User: What surface does this nanobody cover on its target, the FAD assembly factor SdhE from Robiginitomaculum sp.?

Target: MPEIEKAKRIKKLMHRSGYRGFKEVDLILGGFAKAHAAELSETEFSQFETLLEEKDHDIFDWITGAQPTPSEFDTPLFSKLCSFTPDILK

Starting nanobody: DVQLVESGGGLVQAGGSLRLSCAASGFTGSDVLMYWGRQAPGKGREWVSGINYDRSYTAYASSVKGRFTISRDNAKNTLYLQMNNLKPEDTALYYCVKVDRVRVPSTGVPRLRAYWGQGTQVTVSS

Folding the sequences together gives this model.
């Protein structure tokens, strides 16, 4: 992926991750994107983009184990996300 | 095991006030966050307000900002929501959520776990 196109894609991901309206999800997803987006493989990046299409409460339920994660989203990316704790929640 | 018991709901006229309480008991890890959610009949869940353990972080949904105040008493392990100037659109089942940081037993990796109460009904008449 060309560096300019990757930089634009990362900016979009960070915006989609951090401005969703459920504050705890914003902190987790936005914080994860800020910390890790530049190092994600293309597969992981695409998995994250696909996850962001889902509803905030569903994502939170999966992260916290309140509901089983659908197999579609049960990926190495999601495992990294689940072990991430944003600084304000530490 | 973590148990959450909400109280303080009821029927109130528009413009009135209620104070909700959520008594938490049990321990599974470090308490990092508590929040209030609500769900009106036939609608999805709506996040209302959250507060972290040391109270350095508070946040409110735009629909309640300026009218609701979240607080907690860590000595009593109790979460509160002071609701003022209530409106009919505030009618919902209000539930509290406690988010702990725990370690996955098989790996020792830290992870968030959420626990829910059953909720307390708030009904605001016009």
């Amino acid at each position: 992926m060309p560096e300019i196109e990757k930089a634009k894609r990362i900016k979009k991901l960070m915006h989609r991750s951090g401005y969703r309206g459920f504050k705890e999800v914003d902190l987790i997803l936005g914080g994860f994107a800020k910390a890790h987006a530049a190092e994600l493989s293309e597969t992981e990046f695409s998995q994250f983009e696909t996850l962001l299409e889902e509803k905030d409460h569903d994502i939170f339920d999966w992260i916290t184990g309140a509901q089983p994660t659908p197999s579609e989203f049960d990926t190495p990316l999601f495992s990294k996300l689940c072990s991430f704790t944003p600084d304000i929640l530490k | 095991d973590v148990q959450l018991v909400e109280s303080g709901g009821g029927l109130v006229q528009a413009g009135g006030s209620l104070r909700l309480s959520c008594a938490a008991s049990g321990f599974t890890g470090s308490d990092v966050l508590m929040y209030w959610g609500r769900q009106a009949p036939g609608k999805g869940r709506e996040w209302v307000s959250g507060i972290n353990y040391d109270r350095s972080y508070t946040a409110y949904a735009s629909s309640v900002k300026g009218r609701f105040t979240i607080s907690r008493d860590n000595a009593k392990n109790t979460l509160y929501l002071q609701m003022n100037n209530l409106k009919p659109e505030d009618t919902a089942l209000y539930y509290c959520v406690k988010v702990d940081r725990v370690r996955v037993p098989s790996t020792g990796v830290p992870r968030l776990r959420a626990y829910w109460g059953q909720g307390t009904q708030v009904t605001v008449s016009s």

Model: It covers a largely helical face, where the target's Phe22, Leu27, Ile28, Phe60, Ile88 and Leu89 lie beside charged Glu24 and Asp61. Numbering is sequential along each chain, without an antibody scheme. All structures and binding outcomes here are computer predictions, not measurements.

User: Taking this nanobody as the reference, what about tyrosine 35 to isoleucine with leucine 112 to tyrosine?

Model: Tyr35 in CDR1 rests on the target's Phe22 and Phe60, and Leu112 in CDR3 on its Ile28. Predicted affinity rises sharply, and this mutant becomes the reference. Ile35 keeps both partners, while Tyr112 adds the target's Ile63 and Thr64 and a hydrogen bond to its Phe84 backbone. That longer reach may help, though neither mutation is tested alone.

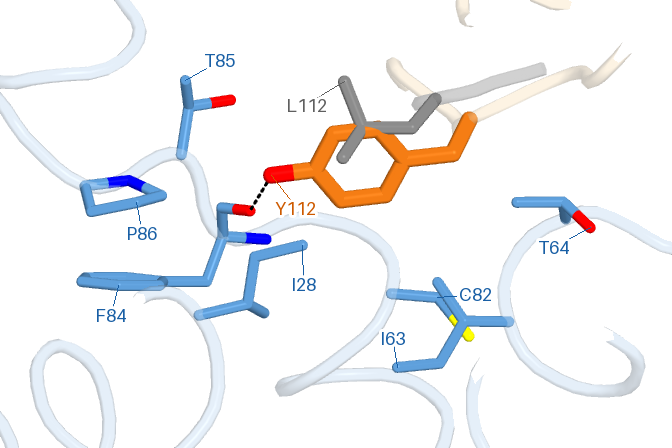
Leucine 112 to tyrosine near target Ile28, Ile63 and Phe84, with the old side chain gray, the new one orange and target residues blue. Each close-up shows one of several predicted models, with close polar atoms joined by dashes; the text counts only contacts that most of the models share.

User: And leucine 33 to phenylalanine with proline 110 to glutamate?

Model: Leu33 in CDR1 lies against the target's Glu24, and Pro110 in CDR3 grazes its Cys82 and Ser83. The mutant scores above the reference and replaces it. Phe33 also reaches the target's Phe60 and Leu89, although the binder's Ile35 leaves Phe60. Glu110 remains peripheral, so the ring's hydrophobic packing is the likelier cause.

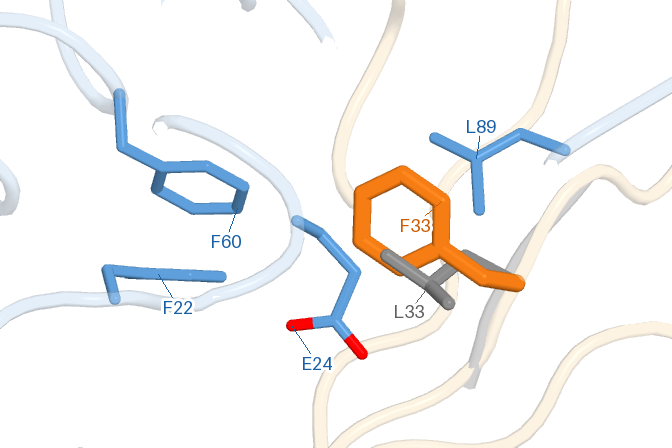
Leucine 33 to phenylalanine near target Glu24, Phe60 and Leu89.

User: How about asparagine 52 to serine with tyrosine 112 to histidine?

Model: Asn52 in CDR2 skims the target's Ile88; Tyr112 packs on its Ile28, Ile63, Thr64 and Phe84. Predicted affinity falls steeply. Ser52 only brushes the target's Leu89. His112 adds hydrogen bonds to target Cys82 and Thr85 but stops packing on Phe84, and the binder's Arg101 loses its bond to Cys82. Perhaps a more polar ring suits this hydrophobic patch poorly.

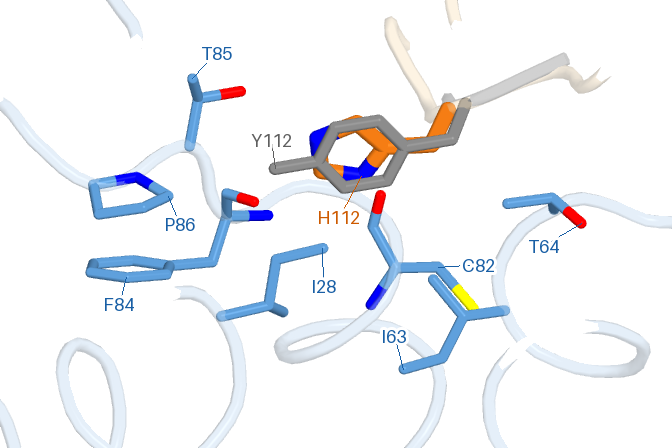
Tyrosine 112 to histidine near target Ile28, Cys82 and Thr85.

User: What of isoleucine 35 to aspartate with tyrosine 112 to asparagine?

Model: Ile35 touches the target's Phe22 and Glu24, and Tyr112 covers the patch around its Ile28. This is expected to be a much weaker binder, with no reliable bound structure. Both mutations trade hydrophobic surface for small polar groups, and Asp35 may repel the target's Glu24.

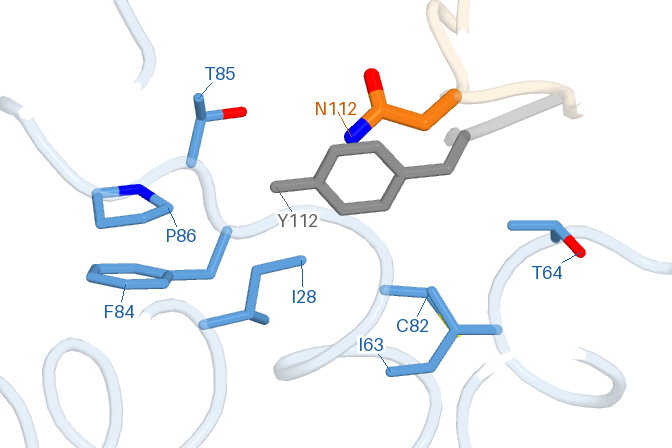
Tyrosine 112 to asparagine, drawn on the reference's pose near target Ile28, Ile63 and Phe84.

User: And valine 99 to alanine with arginine 101 to leucine, both in CDR3?

Model: Val99 presses on the target's Phe60, while Arg101 hydrogen-bonds to its Thr85 and the Cys82 and Ser83 backbones. Predicted affinity rises, making this the reference. Both new residues touch the target only lightly, but the binder's Asn52 gains a bond to the target's Leu89 backbone, and its Glu110 a backbone bond to target Ser83. Smaller side chains may let the loops settle differently.

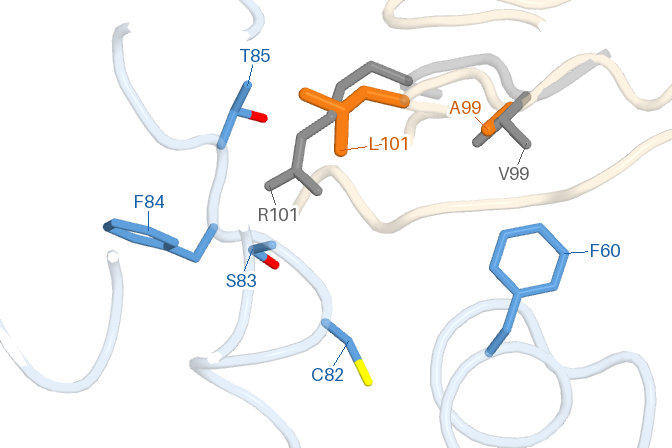
Arginine 101 to leucine and valine 99 to alanine near target Phe60, Ser83 and Thr85.

User: What about leucine 101 to serine with alanine 114 to phenylalanine?

Model: Leu101 grazes the target's Cys82, Ser83 and Thr85; Ala114 in CDR3 sits on its Phe60 and Thr64. The mutant scores far below the reference. Ser101 makes no lasting contact. Phe114 adds the target's Ile63, but the binder's Glu110 and Arg111 lose their hydrogen bonds to the target, suggesting a displaced CDR3.

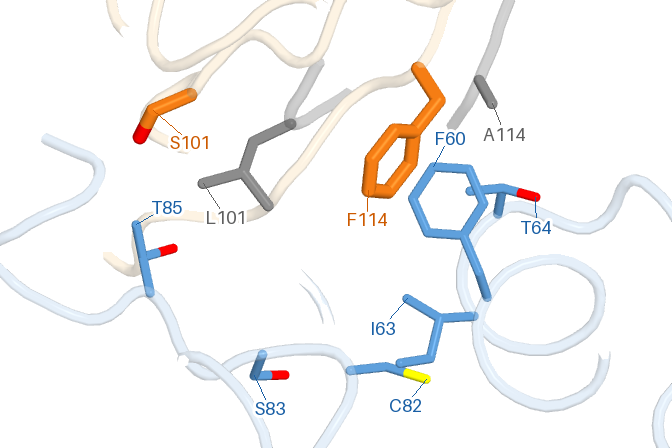
Alanine 114 to phenylalanine and leucine 101 to serine near target Phe60, Ile63 and Ser83.

User: How does tyrosine 57 to phenylalanine with arginine 111 to proline fare?

Model: Tyr57 in CDR2 hydrogen-bonds to the target's Glu24 and packs on its Leu27, Ile88 and Leu89. Arg111 in CDR3 bonds to the target's Trp62 and Ile63 backbones. Predicted affinity falls a long way, and no dependable pose emerges. Both mutations remove hydrogen-bond donors, and proline may also distort the loop.

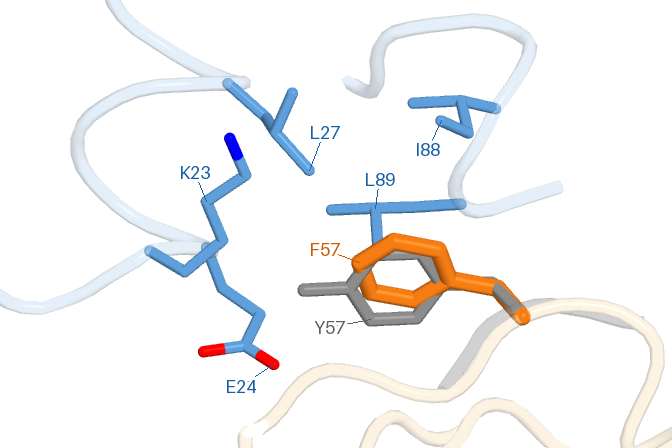
Tyrosine 57 to phenylalanine, drawn on the reference's pose near target Glu24, Leu27 and Ile88.

User: And phenylalanine 33 to arginine with tyrosine 57 to leucine?

Model: Phe33 and Tyr57 both lie against the target's Glu24 and Leu89. A far weaker binder is expected, and its placement is uncertain. Arginine could in principle pair with that glutamate, but losing two rings and putting charge beside hydrophobic residues probably costs more.

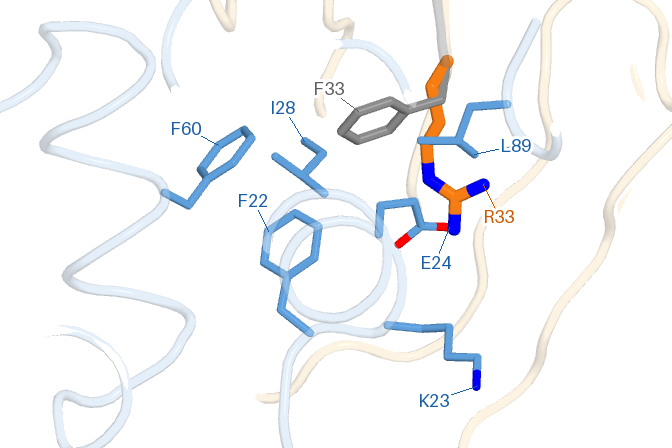
Phenylalanine 33 to arginine, drawn on the reference's pose near target Glu24, Phe60 and Leu89.

User: What about valine 32 to tyrosine with arginine 111 to lysine?

Model: Val32 in CDR1 skims the target's Thr85 and Leu89; Arg111 rests on its Cys82 and bonds to two backbone sites. The mutant scores well below the reference, without a trustworthy pose. Lysine keeps the charge but may not bridge both sites as arginine's broad tip does, or Tyr32 may be too bulky.

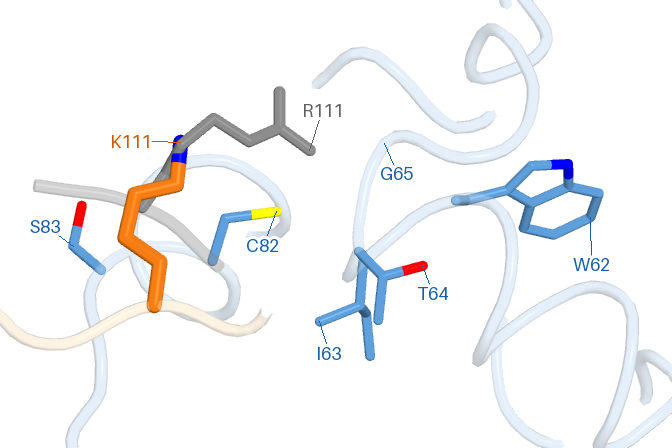
Arginine 111 to lysine near target Trp62, Ile63 and Cys82.

User: And isoleucine 51 to glutamine with asparagine 52 to arginine, in CDR2?

Model: Ile51 hardly reaches the target's Glu24, while Asn52 packs on its Leu89 and bonds to that backbone. Predicted affinity falls markedly. Both replacements keep those contacts, and small shifts elsewhere do not readily explain the drop. Glutamine might disturb the nanobody's own packing.

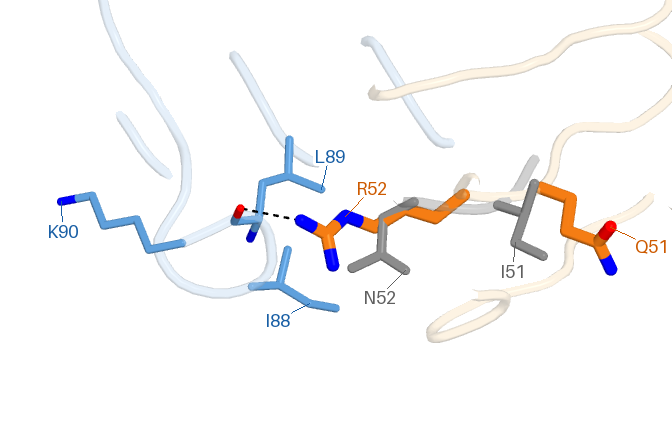
Asparagine 52 to arginine and isoleucine 51 to glutamine near target Ile88, Leu89 and Lys90.

User: How about isoleucine 35 to tyrosine with tyrosine 112 to leucine?

Model: Ile35 touches the target's Phe22; Tyr112 spans its Ile28, Ile63 and Thr64 and bonds to its Cys82, Phe84 and Thr85. The mutant scores about level with the reference, which stays. Tyr35 adds the target's Glu24 and Phe60, while Leu112 packs on its Thr64, Thr85 and Leu89 without hydrogen bonds. Reversing the first pair of mutations thus costs little now, so their benefit apparently depends on the surrounding residues.

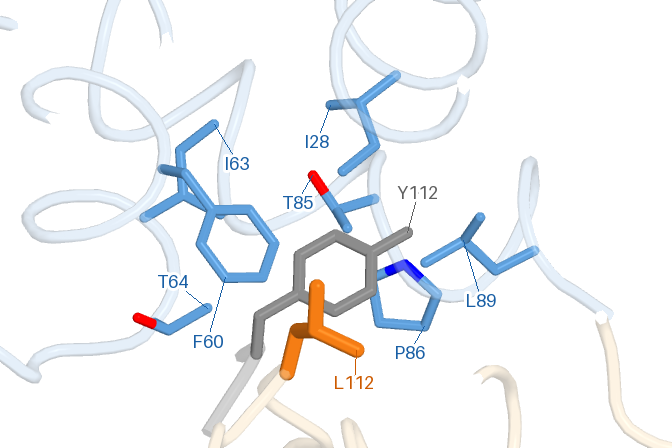
Tyrosine 112 to leucine near target Thr64, Thr85 and Leu89.

User: What of tyrosine 57 to leucine with leucine 101 to phenylalanine?

Model: Tyr57 links the target's Glu24 to its Leu27, Ile88 and Leu89, and Leu101 skirts its Ser83 and Thr85. This mutant is expected to be a considerably weaker binder. Phe101 packs closer on those last two, but Leu57 keeps only Leu27 and Ile88. Losing the grip on the target's Glu24 plausibly contributes.

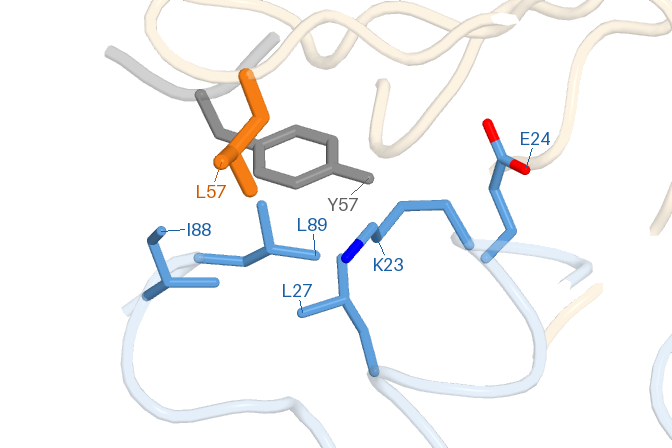
Tyrosine 57 to leucine near target Glu24, Leu27 and Ile88.

User: And phenylalanine 33 to leucine with isoleucine 35 to valine?

Model: Phe33 meets the target's Glu24, Phe60 and Leu89, and Ile35 its Phe22. Predicted affinity falls heavily. Leu33 retains only Glu24, Val35 leaves Phe22, and the binder's Asn52, Tyr57 and Glu110 lose hydrogen bonds. Shrinking both residues probably leaves the interface underfilled.

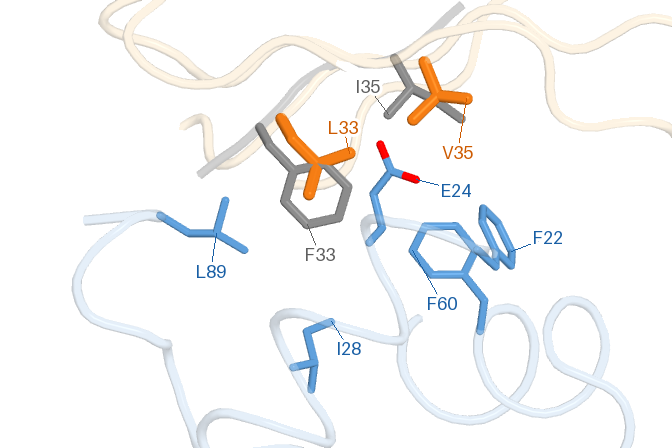
Phenylalanine 33 to leucine and isoleucine 35 to valine near target Phe22, Phe60 and Leu89.

User: What about asparagine 52 to glycine with tyrosine 57 to phenylalanine?

Model: Asn52 bonds to the target's Leu89 backbone, and Tyr57 to its Glu24. The mutant scores below the reference. Gly52 loses steady contact, while Phe57 keeps much of the packing without the hydrogen bond; either loss could matter. Since Phe57 permits a pose here, the binder's Pro111 probably contributed to the earlier, larger drop.

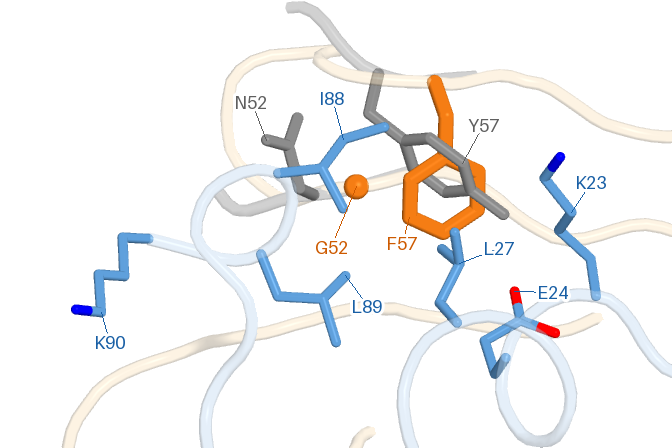
Tyrosine 57 to phenylalanine and asparagine 52 to glycine near target Glu24, Leu27 and Leu89.

User: And leucine 101 to glycine with valine 109 to proline?

Model: Both CDR3 residues only brush the target around its Ser83. A much weaker binder is expected, with no convincing docked structure. Such light contacts explain little; flexible glycine and rigid proline may instead reshape the loop.

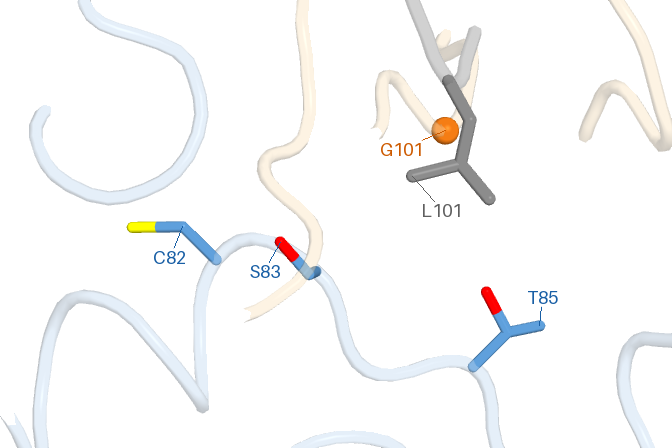
Leucine 101 to glycine, drawn on the reference's pose near target Cys82, Ser83 and Thr85.

User: How about phenylalanine 33 to tryptophan with tyrosine 112 to tryptophan?

Model: Phe33 rests on the target's Glu24, Phe60 and Leu89; Tyr112 packs around its Ile28 and bonds to its Cys82, Phe84 and Thr85. Predicted affinity falls. Trp33 gains the target's Leu27, Ile28 and Pro86 but leaves Phe60, Trp112 lacks the Thr85 bond, and the binder's Asn52 releases Leu89. Two bigger rings may crowd the site.

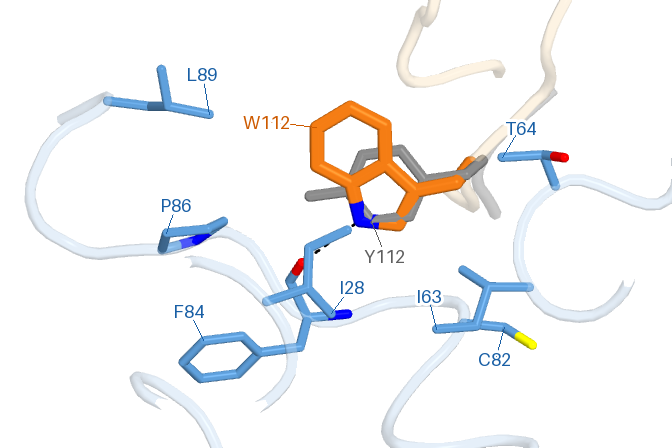
Tyrosine 112 to tryptophan near target Ile28, Ile63 and Leu89.

User: Which design is best overall, and what does this target want?

Model: The best carries Phe33, Ile35, Ala99, Leu101, Glu110 and Tyr112. It has a confidently predicted interface and is expected to be a far stronger binder than the start.

Final nanobody: DVQLVESGGGLVQAGGSLRLSCAASGFTGSDVFMIWGRQAPGKGREWVSGINYDRSYTAYASSVKGRFTISRDNAKNTLYLQMNNLKPEDTALYYCVKADLVRVPSTGVERYRAYWGQGTQVTVSS

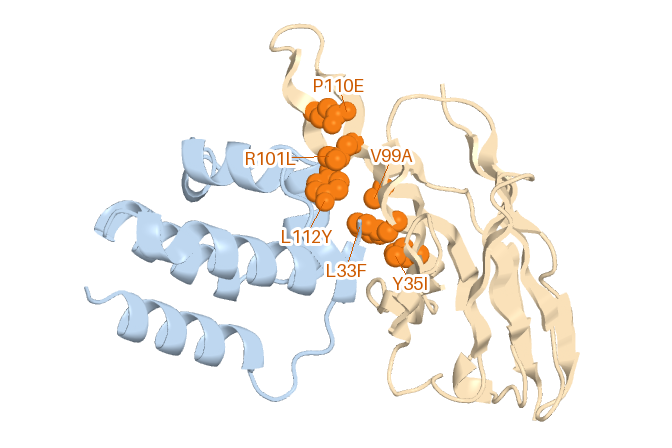
The final complex, with the target pale blue, the binder pale orange and side chains that differ from the start as orange spheres.

Because mutations come in pairs, individual preferences are inferred. The predictions favor phenylalanine at binder position 33, against the target's Phe60 and Leu89, and sizeable hydrophobic residues at 35 and 112: isoleucine with tyrosine, or about equally, tyrosine with leucine. They favor keeping the binder's Tyr57 bonded to target Glu24, and its Asn52 and Arg111 bonded to the target's backbone, with Leu101 and small Ala99 and Ala114 in CDR3. The framework's Arg45 and Trp47, never varied, hold the target's Asp61 and Glu24.

The predictions argue against charge at binder positions 33 and 35, small polar residues at 112, shrinking 33 and 35 together, tryptophan at both 33 and 112, and new glycine or proline in CDR3.